Fitting a small helical binder to a HEPN domain

An aspartate on one of the target's helices places a negative charge right beside a patch of leucine and valine. Nearby, another helix offers lysines and asparagines, so the site mixes oily, polar and charged surfaces. The target is a HEPN domain-containing protein from Methanobacteriaceae, and the starting design was an 88-residue minibinder. All structures and binding outcomes here came from a model, and none was measured.

Target sequence: MDEVTALFNKAKNKLKNSKVLYEHGGYGDSVTLSYYAMFLSAKTLLIKRKCKFGKTHQNLIKEFSRVYVHEDTFDYNIYKYLASTQYLREEVDYNPIDRIDERIAKQKINQAEKFIKESEKFI

Starting binder: NKASNMSQEEKAKRFAEIVLENRGKSDEEIKAIIKEELGLSPEETMSLALAVIKFVNENRSYSFKEAFAIKMVAYEMLDDANDALAKQ

Here is the predicted structure of the unmutated complex.
Amino acid sequence: MDEVTALFNKAKNKLKNSKVLYEHGGYGDSVTLSYYAMFLSAKTLLIKRKCKFGKTHQNLIKEFSRVYVHEDTFDYNIYKYLASTQYLREEVDYNPIDRIDERIAKQKINQAEKFIKESEKFI
Amino acid sequence: NKASNMSQEEKAKRFAEIVLENRGKSDEEIKAIIKEELGLSPEETMSLALAVIKFVNENRSYSFKEAFAIKMVAYEMLDDANDALAKQ
Repeated sequence: MDEVTALFNKAKNKLKNSKVLYEHGGYGDSVTLSYYAMFLSAKTLLIKRKCKFGKTHQNLIKEFSRVYVHEDTFDYNIYKYLASTQYLREEVDYNPIDRIDERIAKQKINQAEKFIKESEKFI
Repeated sequence: NKASNMSQEEKAKRFAEIVLENRGKSDEEIKAIIKEELGLSPEETMSLALAVIKFVNENRSYSFKEAFAIKMVAYEMLDDANDALAKQ
């Protein structure tokens, strides 16, 4: 299994596990896993095109936006799910996990599903 | 098998100890130690990983960095369990 296929499968597993955590009331952890599902999908697409990107999550997401949104046809509104979820993940890291409720966790699962579906167009 | 007499909570606590004691080793090395010491099937791995996440979230004595390190290993073991179950 090549690196692109393996990494994209890992992104899909993060989504599957975000749903498992959601079903068990782990809403903060569910959002974390939804974020990683989207982040690893974006990373997979950059690796597929042999793009170079910085080591930070912010630099990777910026390069993804340049290559796939500004210079190609990746849906801008779906891209924003990754960017907004990165911001929310940072708040969970600084704030008690109980600030993330069921509604937010379900919303982020739905967004991660759309992000993976959009990413599949470019695999 | 030392794990045969352990409760799920005792296994979750031991999981956390293994992660913190083996910082600096690769994720694959840490996962192997956990599987060997705790004797886990894919289903048991899923159940324990969820128990570990809950245990760490409820235990205020872990620093943020410690809690995050433990949960990252638990997330990876959930992935491994999903991969193993998908092949059945």

The starting binder met the target with its third and fourth helices. From the third, Leu50 and Ile53 lay against the target's Val20 and Leu21 patch. The binder's Asn57, Lys71 and Tyr75 converged on that aspartate, Asp29, while its Glu76 and Asp79 faced the target's Lys10 and Lys14. Every swap below was made in the binder, and each variant was compared with its parent, the best design up to that point.

The p.Glu76Gln/p.Asp79Gln variant showed poorer predicted binding. Both fourth-helix acids had formed salt bridges, Glu76 with the target's Lys10 and Lys14, and Asp79 with Lys14. Gln76 found no lasting partner, Gln79 rested against Lys16 and Asn17, and the binder shifted, pulling its Leu50 and Ile53 off Leu21. Neutral amides probably could not replace charges facing lysines.

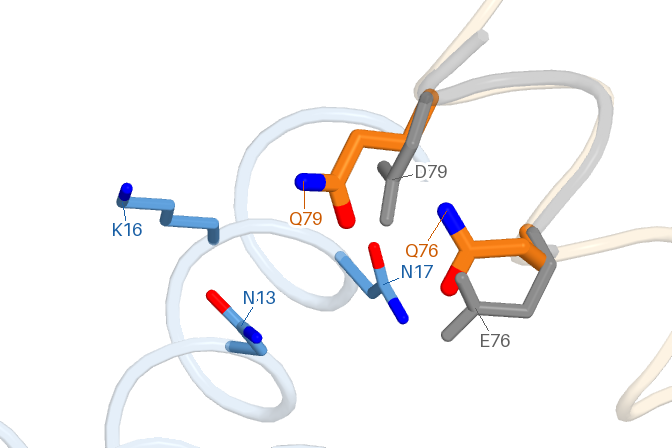
The p.Glu76Gln/p.Asp79Gln swaps near Asn13, Lys16 and Asn17, with old side chains in gray, new ones in orange and target residues in blue. Each close-up shows one of several predicted models, with close polar atoms joined by dashes; some don't hold up in repeat predictions, and the text doesn't count them.

Predicted affinity after p.Lys71His/p.Asp83His stood far below the parent's. Lys71 had paired with the target's Asp29, and Asp83 had hydrogen-bonded to Asn13, but the model could not place this variant reliably. Histidine is shorter than lysine and mostly uncharged, so losing the salt bridge is a plausible cause, though either swap could have contributed.

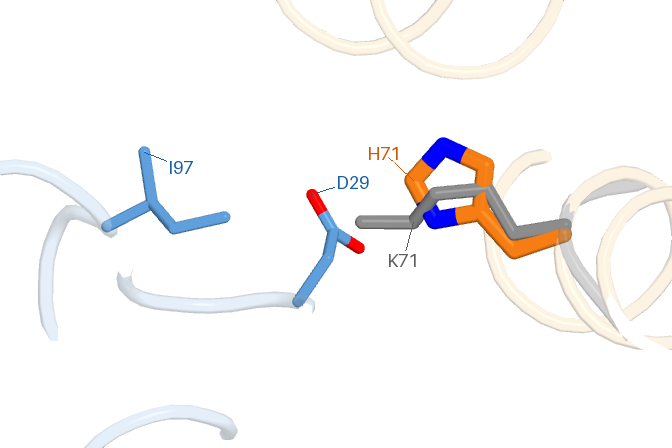
The p.Lys71His swap, overlaid on the parent's pose, near target Asp29 and Ile97.

With p.Ile53Lys/p.Tyr75Lys, the design was likely a far poorer binder than the parent. Ile53 had touched the target's Leu21 and Asp29, while Tyr75 had hydrogen-bonded to Asp29 and covered Thr32 and Leu33. No dependable arrangement emerged. Lysines might seem suited to a nearby aspartate, but these presumably brought charge where the target's leucines needed nonpolar cover.

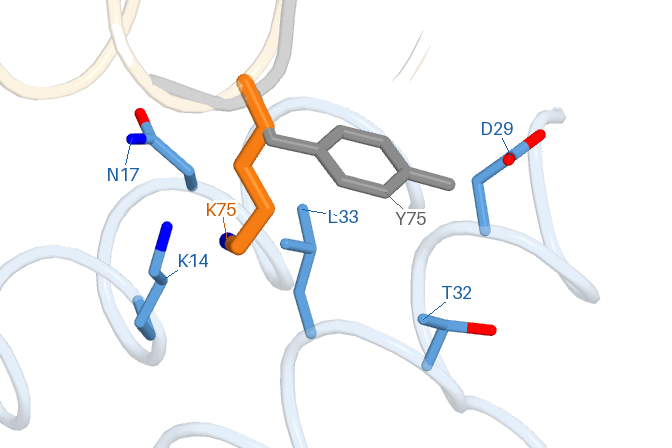
The p.Tyr75Lys swap, overlaid on the parent's pose, among target Asp29, Thr32 and Leu33.

In this model, p.Tyr75Glu/p.Leu78His appeared to leave the design worse at binding the target. The binder adopted a different pose, with Glu75 bridging to the target's Lys14 and touching Leu33 and Tyr36, in place of the tyrosine's bond to Asp29. His78 lost the leucine's contact with Asn17. Repulsion between Glu75 and Asp29 may have encouraged the move.

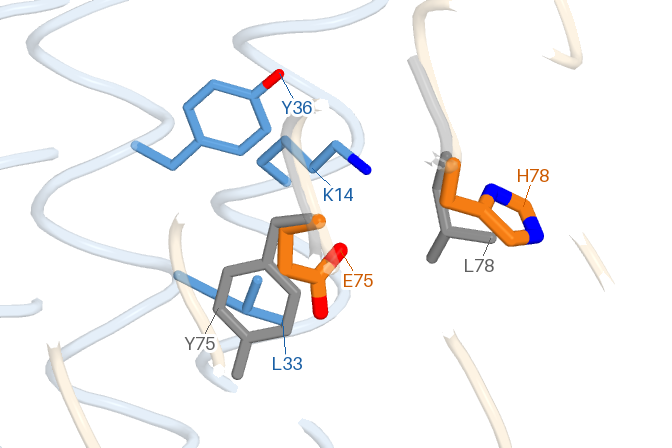
The p.Tyr75Glu/p.Leu78His swaps with target Lys14, Leu33 and Tyr36.

The predicted outcome of p.Asn57Phe/p.Phe68Tyr was a greatly destabilized complex. Asn57, on the third helix, had hydrogen-bonded to the target's Asp29, whereas Phe68, on the fourth, had only grazed Tyr36. The variant's position was too uncertain to read new contacts. A phenyl ring cannot replace that hydrogen bond, which makes position 57 the likelier, though unproven, cause.

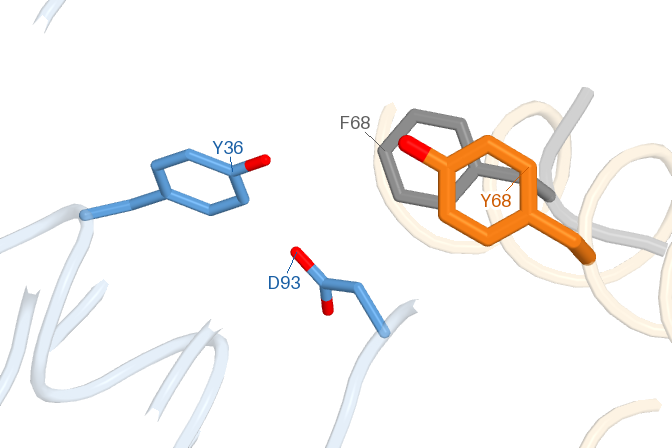
The p.Phe68Tyr swap near target Tyr36 and Asp93.

The p.Met46Phe variant showed better predicted binding. Met46, on the third helix, had made no consistent contact, whereas the phenylalanine settled against the target's Val20. A broad, rigid ring probably extended the nonpolar cover that the binder's Leu50 already supplied there. This variant became the parent.

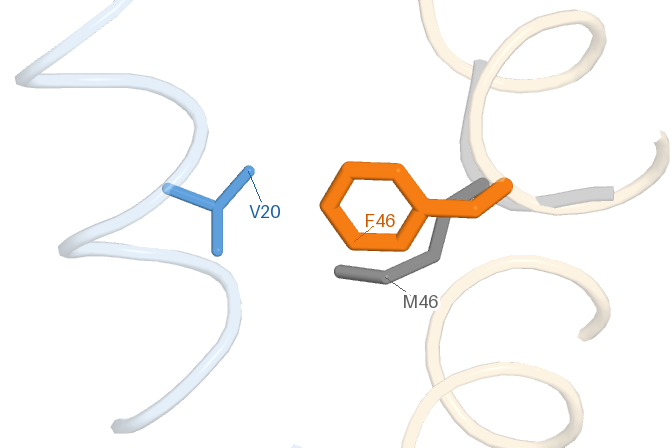
The p.Met46Phe swap beside target Val20.

Modelled affinity after p.Leu78Asn fell far below the parent's. Leu78, on the fourth helix, had leaned against the target's Asn17. The asparagine held on to nothing, and the binder took up a different pose. Facing a polar residue evidently did not call for a polar side chain, perhaps because Asn17 borders the oily patch.

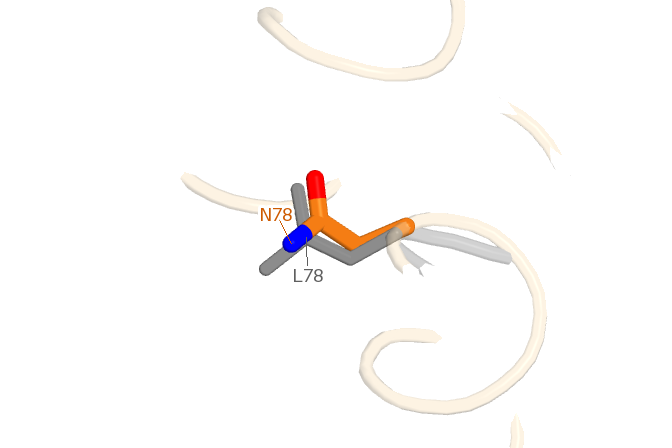
The p.Leu78Asn swap, with no target residue close enough to be drawn.

With p.Leu78Tyr, the design was likely a much poorer binder than the parent. The leucine's fit against the target's Asn17 gave way to a complex the model could not resolve with confidence. Together with the asparagine result, this suggested a space that suits neither a short amide nor a bulky, polar-tipped ring.

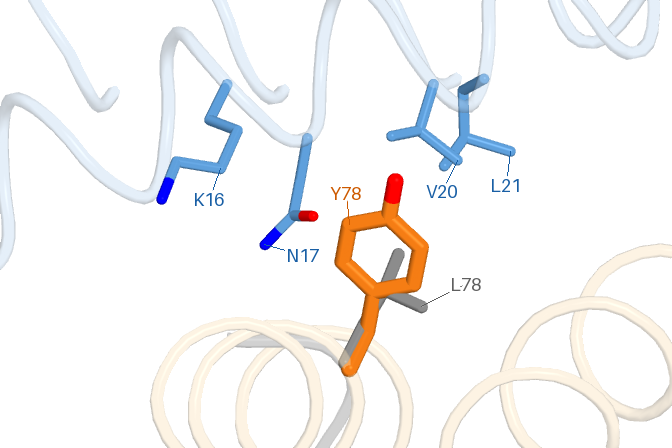
The p.Leu78Tyr swap, overlaid on the parent's pose, near target Asn17, Val20 and Leu21.

In the model, p.Tyr75Phe appeared to make the design worse at binding. The ring still lay against the target's Asp29 and Leu33, but the hydrogen bond to Asp29 and the contact with Thr32 were gone. Since only a hydroxyl was removed, this was direct evidence that the tyrosine's polar tip contributed something beyond the ring.

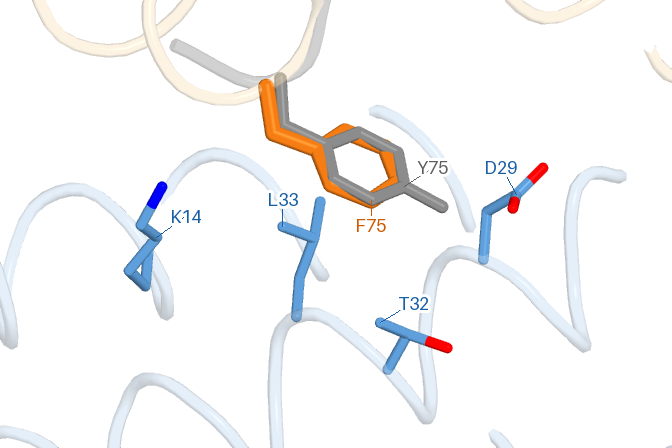
The p.Tyr75Phe swap among target Lys14, Asp29, Thr32 and Leu33.

The computed outcome of p.Lys71Glu/p.Asp79Glu was a strongly destabilized complex, with no trustworthy placement of the binder. Glu71 put a negative charge where the lysine had paired with the target's Asp29, probably turning attraction into repulsion. Glu79 lengthened a side chain that had bridged to Lys14 and hydrogen-bonded to Asn17, so it may have added to the loss.

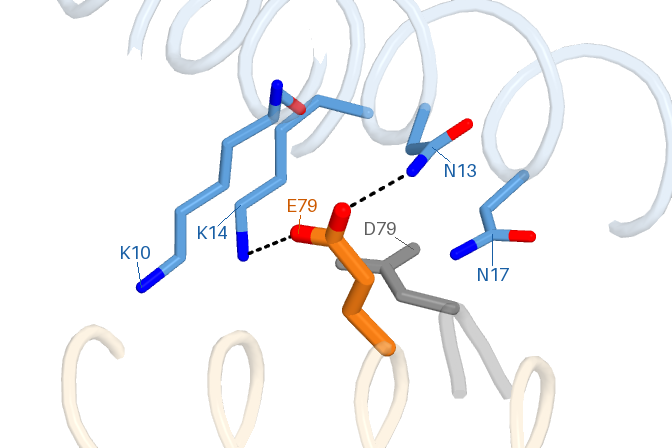
The p.Asp79Glu swap near target Lys10, Asn13, Lys14 and Asn17.

The p.Phe64Tyr/p.Leu78Met variant showed improved predicted binding. Met78 kept the contact with the target's Asn17 and also reached Leu21, as a flexible, unbranched nonpolar chain might. Tyr64 only brushed Asp93, where the phenylalanine had sat more firmly, and the binder's Leu50 lost touch with His24. The methionine offered the readier explanation, but neither swap was tested alone. Both were carried forward.

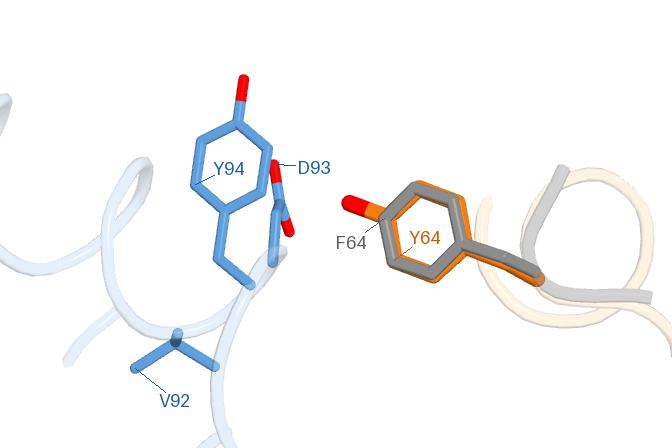
The p.Phe64Tyr swap beside target Val92, Asp93 and Tyr94.

Expected affinity after p.Phe68His/p.Asp79Glu stood far below the parent's. His68 lost even the light touch that Phe68 had on the target's Tyr36. Glu79 kept the salt bridge to Lys14 and touched Lys10 and Asn13, but gave up the hydrogen bond to Asn17. The aspartate's shorter reach may matter, although these modest contact changes did not fully explain so large a drop.

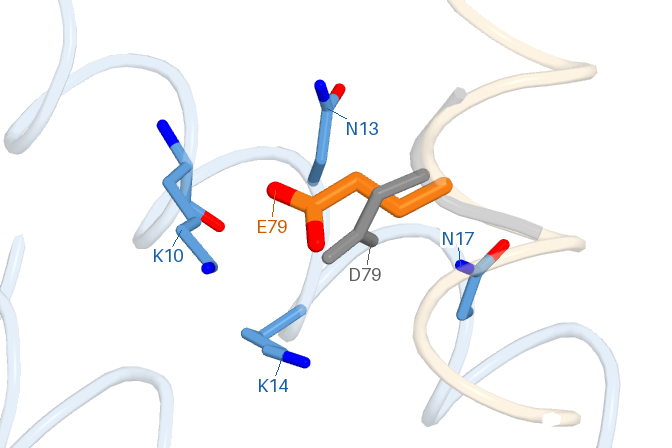
The p.Asp79Glu swap with target Lys10, Asn13, Lys14 and Asn17.

With p.Lys54Leu/p.Asn82Gln, the design was likely a better binder than the parent. On the third helix, Lys54 had lacked a regular partner, whereas Leu54 lay against the target's His24, whose ring can accept nonpolar contact. On the fourth, Gln82 preserved the hydrogen bond to Asn17 while leaning on Asn13 instead of Lys16. The binder's Leu50 also regained His24, and its Phe68 met Asp93. Credit could not be divided, and both swaps entered the parent.

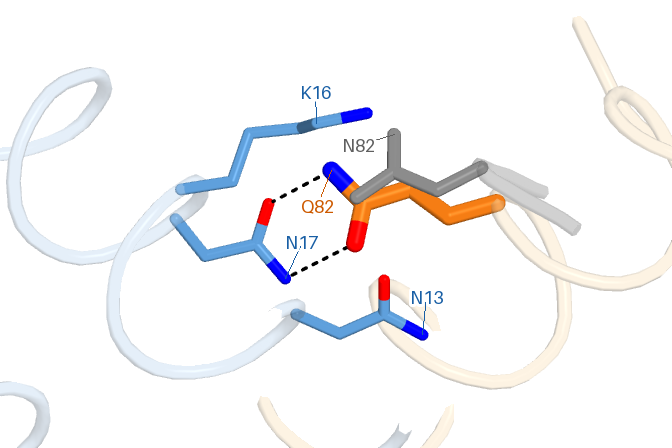
The p.Asn82Gln swap near target Asn13, Lys16 and Asn17.

In this model, p.Leu50His/p.Glu76Thr appeared to leave the design far worse at binding. Leu50 had spanned the target's Val20, Leu21 and His24, but His50 engaged none of them. Thr76 touched Tyr36 in a different pose, without the salt bridges to Lys10 and Lys14. Removing nonpolar cover and charge pairing together probably left too little to hold the original orientation.

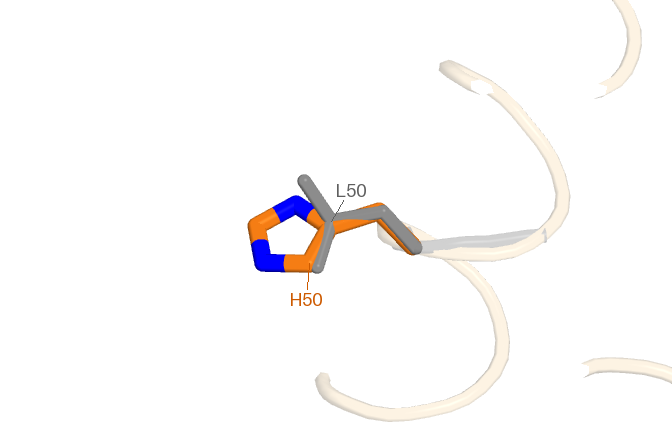
The p.Leu50His swap, with no target residue within drawing distance.

The predicted outcome of p.Phe68Trp/p.Lys71Ile was a far less stable complex. Trp68 traded the phenylalanine's contact with the target's Asp93 for glancing ones with Thr32, Tyr36 and Arg89. Ile71 scarcely reached Asp29 and could form no salt bridge, while the binder's Tyr64 came away from Tyr94. Extra bulk apparently did not compensate for the missing charge.

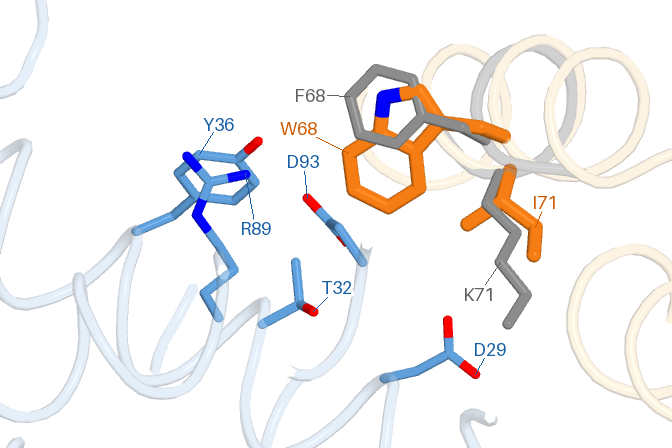
The p.Phe68Trp/p.Lys71Ile swaps near target Asp29, Thr32, Tyr36, Arg89 and Asp93.

The p.Lys71Leu/p.Met78Phe variant showed much poorer predicted binding, and the model settled on no reliable pose. Leu71 removed the charged partner of the target's Asp29, and Phe78 put a rigid ring where methionine had fitted against Asn17 and Leu21. Both echoed earlier unfavorable changes, so either could have been responsible.

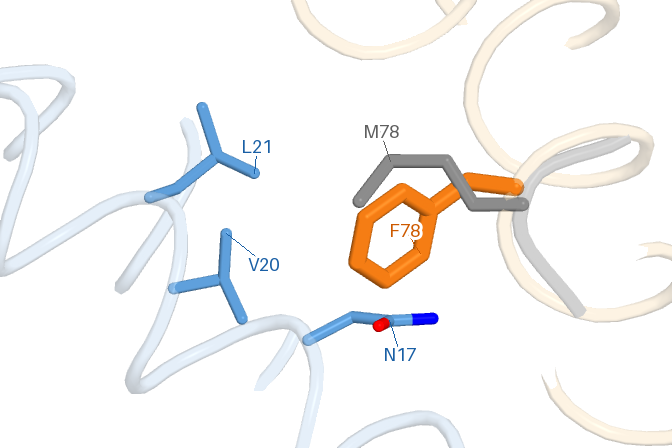
The p.Met78Phe swap, overlaid on the parent's pose, near target Asn17, Val20 and Leu21.

Predicted affinity after p.Val73Ile stood about level with the parent's. Although this position lies on the fourth helix, neither valine nor isoleucine made lasting contact with the target, so the added carbon presumably had little to act on. The parent kept its valine.

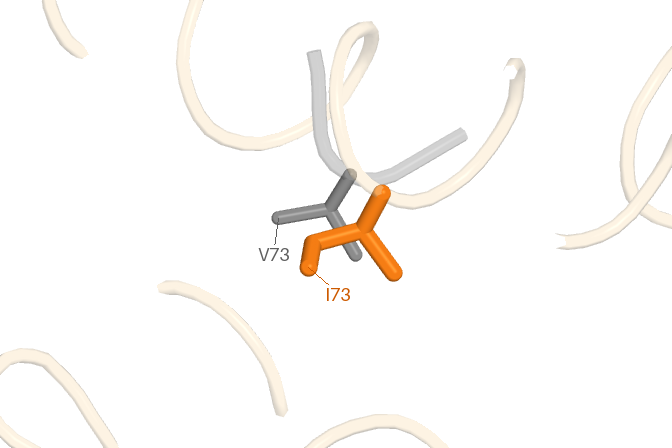
The p.Val73Ile swap, with no target residue near enough to show.

With p.Leu54Phe/p.Glu76Lys, the design was likely a poorer binder than the parent. Phe54 kept the contact with the target's His24 and spread onto Leu21 and Gly26. Lys76, however, only skimmed Lys14, replacing the salt bridges to Lys10 and Lys14 with like charges. That reversal plausibly outweighed any benefit from the ring, whose own effect remained unknown.

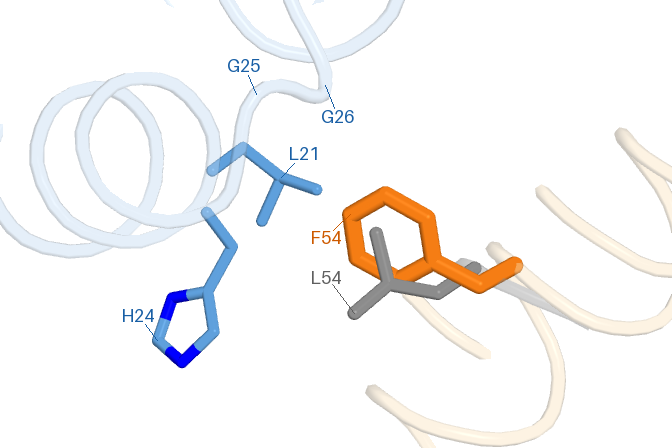
The p.Leu54Phe swap with target Leu21, His24, Gly25 and Gly26.

The best design overall therefore carried p.Met46Phe/p.Lys54Leu/p.Phe64Tyr/p.Leu78Met/p.Asn82Gln. Its predicted binding was far better than that of the starting design, and its interface was modelled with confidence.

Final binder: NKASNMSQEEKAKRFAEIVLENRGKSDEEIKAIIKEELGLSPEETFSLALAVILFVNENRSYSYKEAFAIKMVAYEMMDDAQDALAKQ

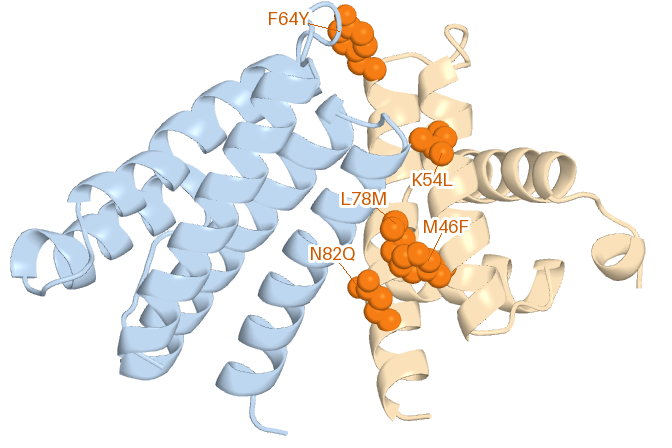
The whole final complex, with the target in pale blue, the binder in pale orange and side chains that differ from the start as orange spheres.

For this target, the predictions favored a binder that surrounds Asp29 with complementary groups: a positive Lys71 and hydrogen bonds from Asn57 and Tyr75, whose ring also covers Thr32 and Leu33. They favored acids at binder positions 76 and 79 opposite the target's Lys10 and Lys14, with aspartate at 79 also reaching Asn17. Beside these, the binder's Gln82 and Asp83 supplied hydrogen bonds to Asn17 and Asn13.

Over the target's Val20, Leu21 and His24, the model preferred nonpolar cover from Phe46, Leu50, Ile53 and Leu54, with a nonaromatic, oily side chain such as methionine at 78. The binder's Tyr64, Phe68 and Met72 completed the interface against the target's Asp93 to Pro96 stretch and Tyr36.

The predictions argued against removing the hydroxyl at 75 or placing asparagine or tyrosine at 78, each shown by a single swap. Less directly, since the evidence came from paired swaps, they disfavored neutralizing or reversing the charges at 71, 76 and 79, lengthening Asp79, and putting polar or charged side chains at 50 and 53.